Molecular recognition of a bacterial rhodanese domain by a helical minibinder

The target was a bacterial rhodanese domain-containing protein, possibly represented by just one of its domains, and the binder was a 70-residue minibinder. All structures and outcomes described here were computed, and none was measured in the laboratory.

Target: MQAPPVHQRDFIMVFRNILPLVMNLESISTEELNGILAQENVHVFDMNDSSRWQQTHIPGAQNLDPNSISESDLNADKNSTLVFYCSNPMCRKAPNAAKKVKGMGFNDVRVLSAGITGWMSDGYEVEAA

Starting design: QSLKEKAEEAFRELLEVLPTEELREEIRAMHRMMEAEVEQFKDSPKEVEEIYENEYDFFEIVKEIFRKLQ

Here is the predicted structure of the unmutated complex.
Amino acid sequence: MQAPPVHQRDFIMVFRNILPLVMNLESISTEELNGILAQENVHVFDMNDSSRWQQTHIPGAQNLDPNSISESDLNADKNSTLVFYCSNPMCRKAPNAAKKVKGMGFNDVRVLSAGITGWMSDGYEVEAA
Amino acid sequence: QSLKEKAEEAFRELLEVLPTEELREEIRAMHRMMEAEVEQFKDSPKEVEEIYENEYDFFEIVKEIFRKLQ
């Protein structure tokens, strides 16, 4: 029985997405999100505290409390693309929220593991409230 | 034991179980990211505790993954 060798680069690329990976959730890169952000069927949800969201957030991102998300809060049909993020790849709020929302029957739920920190580090535009 | 001490211990233990210097360098980079965030929010104890808790939990997950691969 043969297993292919595991390359060091494969482990490095996995670290930043470990949380969605171990939770069986889809991830999305900052480049990909930036490319689809203007689409009407894409909804971005910021899981950070409201004070952090007010200081800086991804354009158009709605701030929701990760501990009390209801289906009506999402205001999206079940086939919309829903993207959840928080601060950085180690933050659990976004993958936890995504898992909950996937359990509500939404078919395209993704986690931006980079968070607002990675979004800004990659040079993309932000908003403030 | 404080959340800061737990996170620092998890960081050091993870570095010891990683098989290569390249993997250790990535974990060090993630730790530096956390340190920068702690400095940004140093006047908010609640935010700082959350940052350390996130790092602790994350490094424990990675450490268990590499233990299972050995």

The starting design met the target with its second and third helices. Binder L23, I27, F58, V62, I65 and F66 covered a hydrophobic helical face formed by target F11, F15, I18 and L19. Binder M30, M33, N54, E55 and F59 gathered around the target loop running from N88 to C91. At the margins, binder E26, E37, E50 and D57 formed salt bridges with target R16, R52, K93 and R92, respectively. Each variant was built on and compared with the template, the best design up to that point, which was initially this one.

1. The replacement M33H altered a helix 2 methionine that lay against target N88, P89 and T117. The modelled interface deteriorated sharply, and the template was kept. Histidine reached only T117, which suggested that a rigid, polar ring followed the target loop less well than a flexible, nonpolar chain.

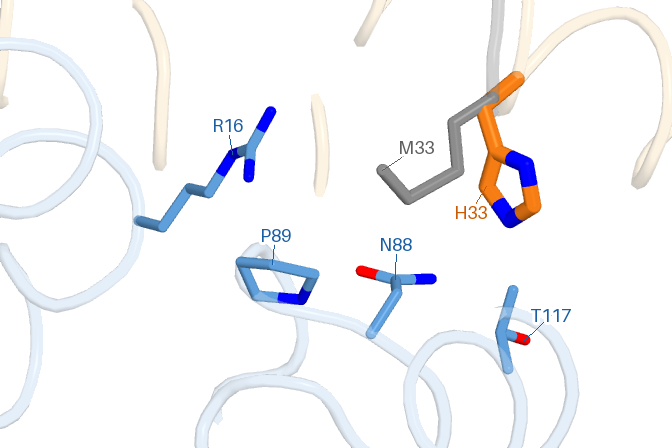
M33H with target R16, N88, P89 and T117; in the close-ups the old side chain is gray, the new one orange and the target's residues blue. Only one of the repeated predictions is pictured each time, with dashes for its possible hydrogen bonds; some don't hold up in repeat predictions, and the text doesn't count them.

2. In helix 3, F59M exchanged a ring that rested on target M90. Computed binding stayed about level, and the replacement was not retained. The methionine only grazed M90, while binder M30 shifted from M90 to P89. The ring's contact was apparently dispensable.

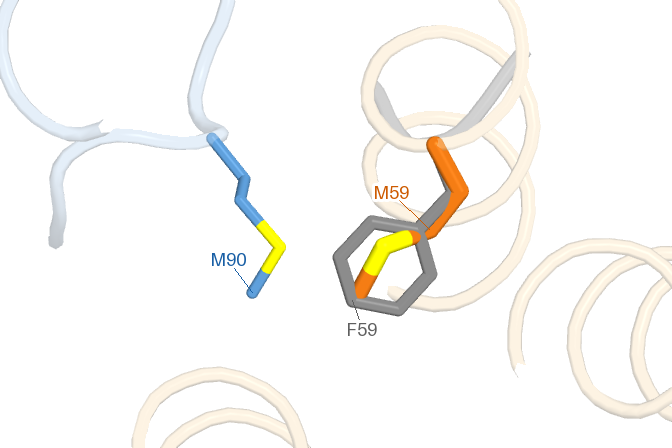
F59M beside target M90.

3. L23Q, E26W and M30D were combined in helix 2. L23 had touched target F11 and F15, E26 had met I12 and F15 while pairing with R16, and M30 had touched M90. Computed binding fell steeply, leaving the template in place. The variant could not be positioned reliably on the target. Making two hydrophobic positions polar while removing a salt-bridging acid was a plausible cause, but the individual effects could not be separated.

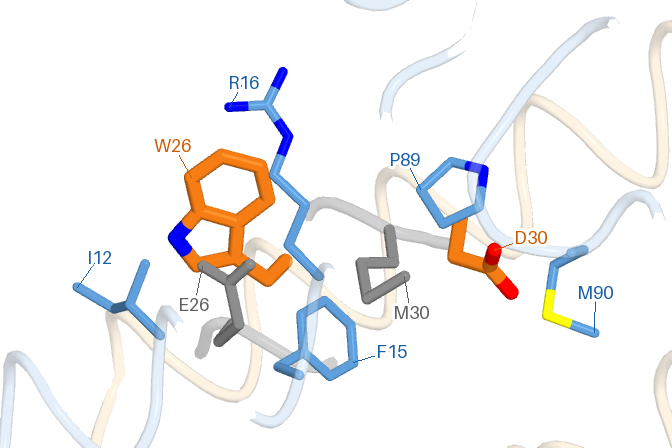
E26W and M30D with target I12, F15, R16, P89 and M90.

4. I27L substituted an isomer for the helix 2 isoleucine next to target F15. The modelled interface deteriorated, so isoleucine stayed. Leucine still touched F15. Binder E22 and M30 gained contacts with target Q8 and F15, while binder N54 left M90. These changes offered no clear explanation, though the different branching may have altered the seating of the helices.

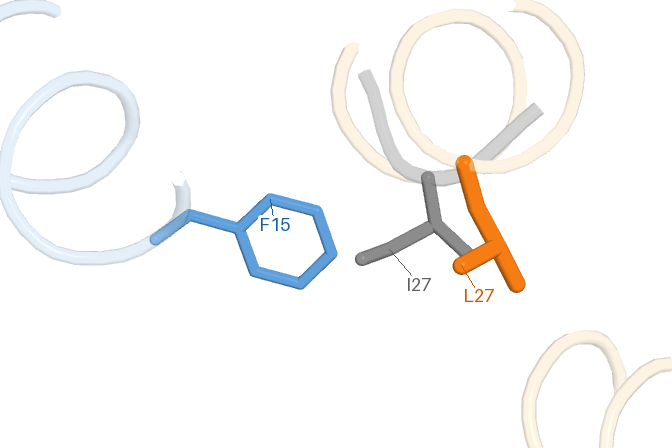
I27L beside target F15.

5. M30W enlarged the helix 2 residue that leaned on target M90. Computed binding went down by a wide margin, and the variant was set aside. Tryptophan spanned target F15, R16, P89 and M90, but binder E26 lost its salt bridge to R16 and binder M33 lost P89. The bulky ring seemed to win its contacts by displacing those of its neighbors.

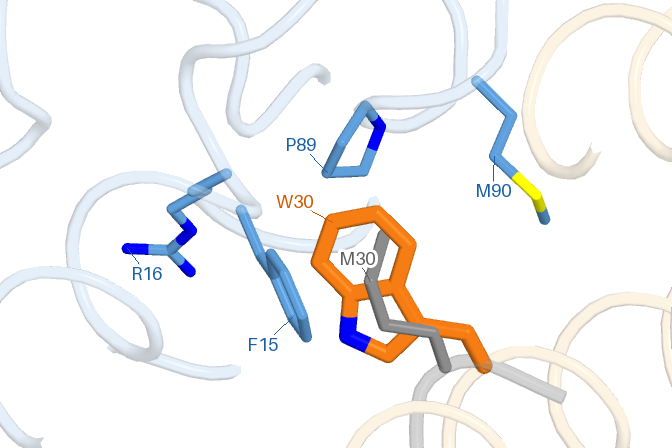
M30W among target F15, R16, P89 and M90.

6. The next variant joined I27E in helix 2 with E55L and F66I in helix 3. I27 and F66 had both touched target F15, and E55 had touched M90. The modelled interface deteriorated greatly, and none was kept. E27 and L55 scarcely reached their former partners, I66 turned to target F11, and binder N54 and F59 lost M90. A charge beside F15 and the loss of an aromatic partner for it were both possible causes.

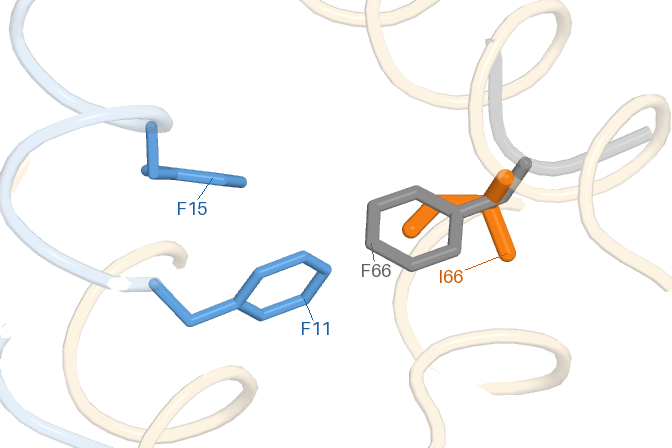
F66I with target F11 and F15.

7. I65V removed one carbon from a helix 3 side chain that touched target I18. Computed binding went up, and this variant became the template. Valine preserved the I18 contact. Binder L18 and M30 now reached target F15, binder E26 moved from F15 toward R16, and an unfavorable approach of binder E50 to target D49 disappeared. The smaller side chain may have let the whole binder settle more comfortably.

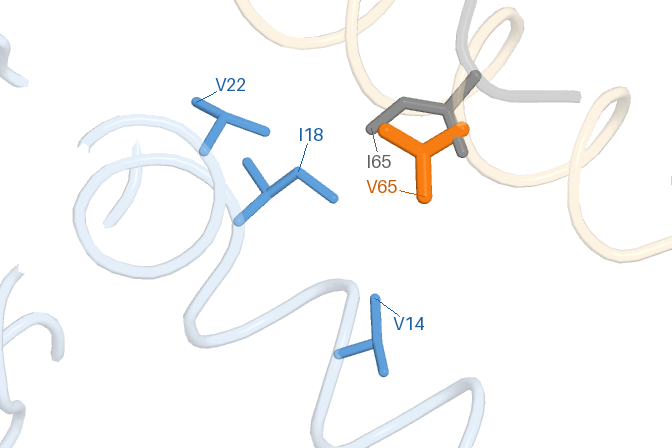
I65V with target V14, I18 and V22.

8. E26K reversed the charge of the helix 2 glutamate that lay along target I12 and R16 and formed a salt bridge with the latter. A large drop in computed binding followed, and glutamate was retained. Lysine touched only target F15, while binder L18, T20 and M30 lost contacts with F15, Q8 and R16, respectively. Trading attraction to the arginine for repulsion probably unsettled this end of the interface.

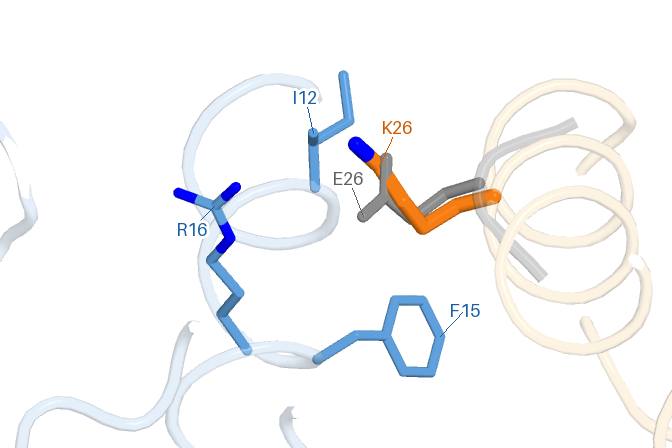
E26K with target I12, F15 and R16.

9. Q40L changed a helix 2 glutamine that only brushed target R52 and Q55. The modelled interface improved, and the replacement joined V65 in the template. Leucine hardly met R52, and binder E37 lost its hydrogen bond to target N88, so the contacts did not explain the gain. Leucine's preference for helices may have contributed.

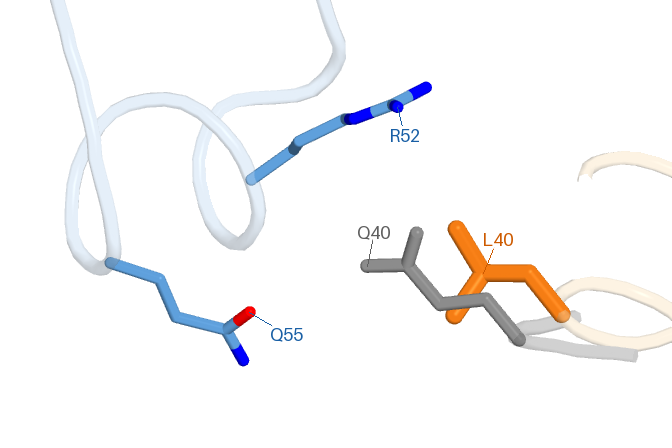
Q40L near target R52 and Q55.

10. E26D, I61V and F66L each made a side chain smaller. E26 had engaged target I12 and R16, while in helix 3 I61 had touched I18 and V22, and F66 had touched F11 and F15. Computed binding went down, and the template stood. D26 kept the salt bridge but no longer lay along R16, V61 kept both partners, and L66 lost F11. Binder M30 also left F15. Thinner packing was a likely cause, though no single replacement could be blamed.

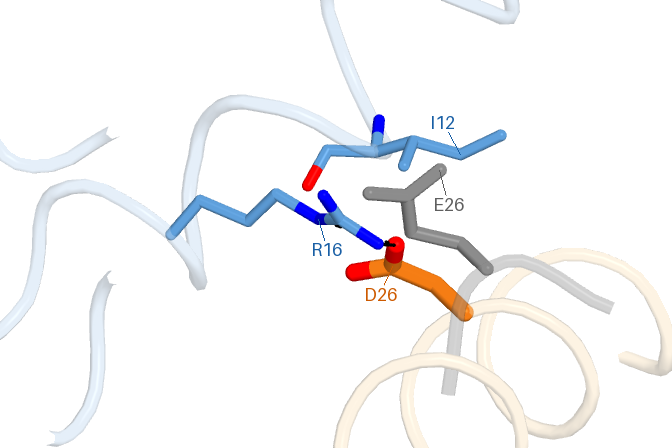
E26D with target I12 and R16.

11. E37W, D57Y and L69V came together. E37 had paired with target R52, D57 by now only skirted R92, and L69, near the end of helix 3, had touched F11 and V14. The modelled interface deteriorated severely, and all were discarded. W37 lay against target S87 and T117, and Y57 against R92, while V69 had no lasting partner. Binder L18 and T20 also lost F15 and Q8. The new aromatic contacts apparently did not make up for the lost salt bridge and hydrophobic cover.

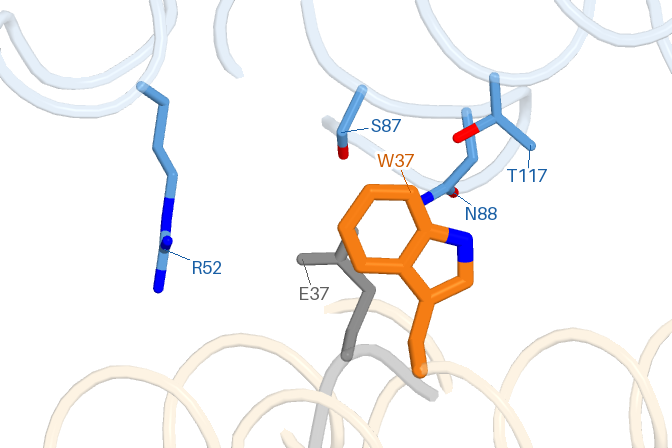
E37W with target R52, S87, N88 and T117.

12. F66Y added a hydroxyl to the ring that met target F11 and F15. Computed binding declined, so phenylalanine remained. Tyrosine kept F11 but lost F15, as did binder L18. A polar group was probably ill suited to this hydrophobic patch. The smaller isoleucine and leucine, in mixed variants, had likewise held only one of the target's two rings.

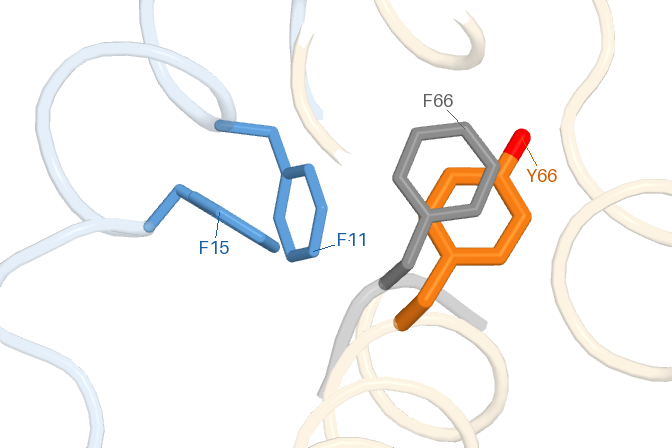
F66Y with target F11 and F15.

13. M34Q placed an amide in helix 2, where methionine had made only glancing contact with target M90. The modelled interface was essentially unchanged, and the template was left as it was. Glutamine formed a hydrogen bond to target N88 and lay against M90, which binder M33 gained and binder E55 lost. The new bond may merely have repaid the cost of taking the amide out of water.

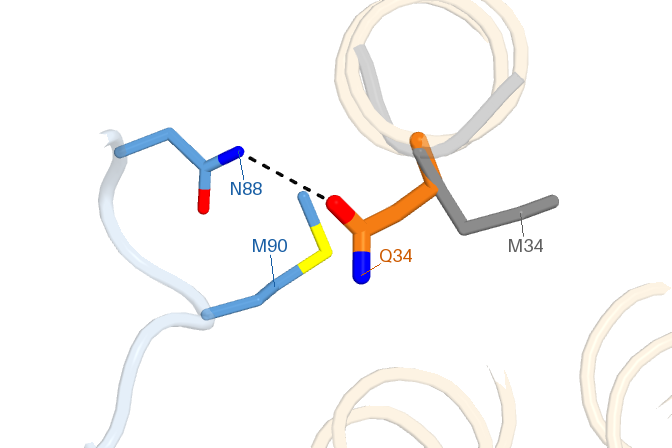
M34Q with target N88 and M90.

14. M34Q was then combined with F41Y in helix 2 and D57E in helix 3. The old residues had made only marginal contacts: M34 with target M90, F41 with D49 and R52, and D57 with R92. Computed binding rose, and all three entered the template. Q34 again bonded to target N88, Y41 formed a hydrogen bond to D49, and the longer E57 made a salt bridge with R92. Since M34Q alone had been neutral, the gain probably involved one or both of the other replacements, perhaps in concert with it.

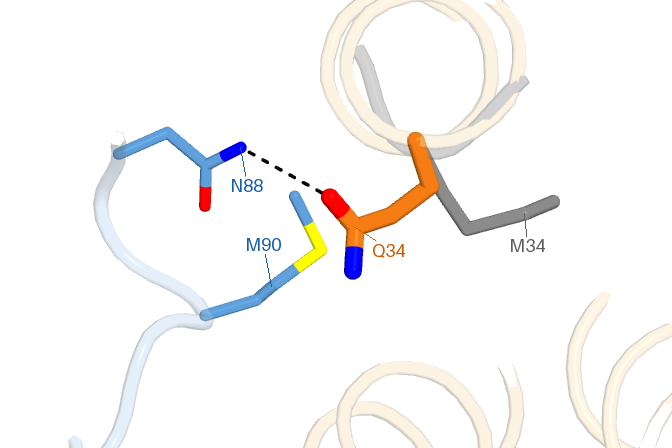
M34Q, one of this variant's replacements, with target N88 and M90.

15. L23G, Q34L and V65L were made together. L23 had touched target Q8, F11 and F15, Q34 had engaged N88 and M90, and V65 had touched I18. The modelled interface deteriorated drastically, and the template held. G23 was left with a trace of contact to F15, L34 gave up the hydrogen bond and scarcely met M90, and L65 still touched I18. Glycine removes packing surface and tends to weaken helices, making it a likely contributor, although its effect was not isolated.

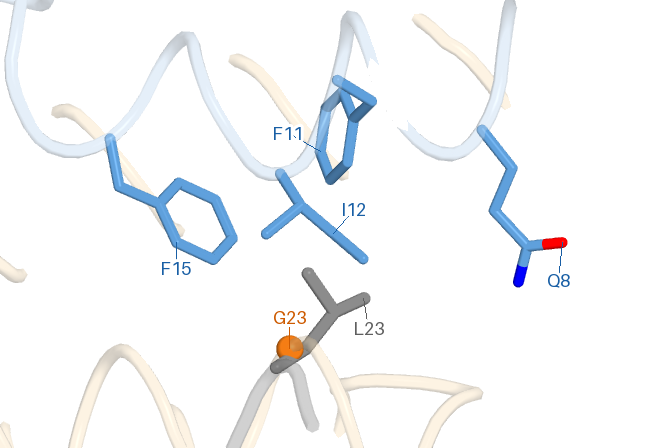
L23G with target Q8, F11, I12 and F15.

16. E37W was made alone, at the helix 2 glutamate paired with target R52. Computed binding went down, and the replacement was rejected. Tryptophan touched target S87 and I116 and formed a hydrogen bond to T117, but the salt bridge was gone and binder M33 lost M90. An acid appeared to suit the neighborhood of R52 better than a large neutral ring.

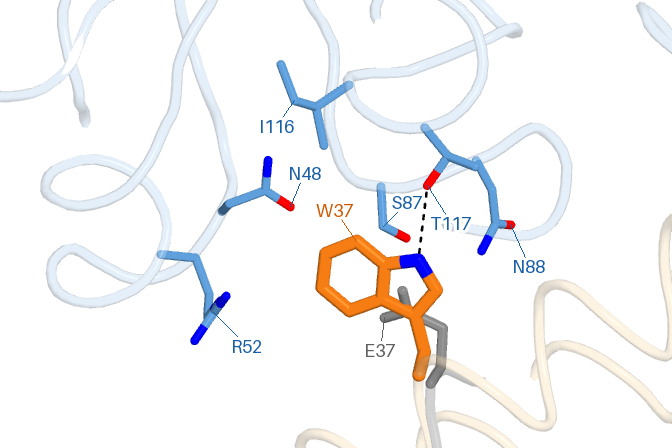
E37W with target N48, R52, S87, N88, I116 and T117.

The best design overall was variant 14, carrying M34Q, Q40L, F41Y, D57E and I65V. Its interface was predicted with confidence, and its computed binding was far above that of the starting design.

Final design: QSLKEKAEEAFRELLEVLPTEELREEIRAMHRMQEAEVELYKDSPKEVEEIYENEYEFFEIVKEVFRKLQ

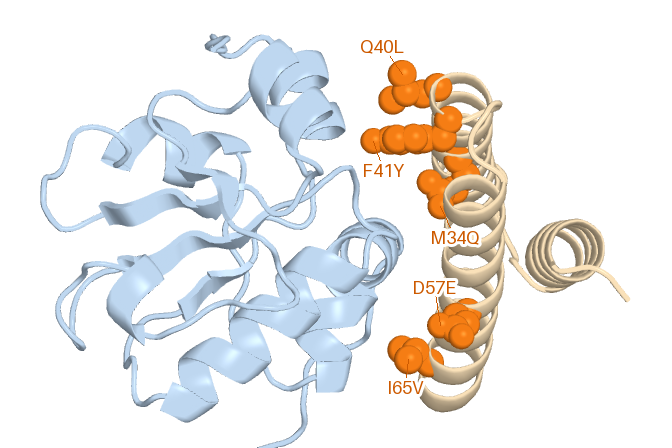
The final complex, with the target pale blue, the binder pale orange and the side chains that differ from the start as orange spheres.

The predictions favored a closely fitted hydrophobic core over target F11, F15 and I18, supplied by binder L23, I27, F58, I61, V62, V65, F66 and L69. Isoleucine was preferred to leucine at 27, valine to isoleucine at 65, and phenylalanine to tyrosine at 66. Flexible methionines at binder positions 30 and 33 suited the target's loop around M90. At the rim, the favored design paired binder E26, E37 and E57 with target R16, R52 and R92, and offered hydrogen bonds from binder Q34 and Y41 to target N88 and D49, although the separate worth of Y41 and E57 was untested. Leucine was favored at binder position 40 despite little contact. The predictions argued against a positive charge facing target R16, tryptophan at binder position 30 or 37, histidine at 33, and polar groups within the core.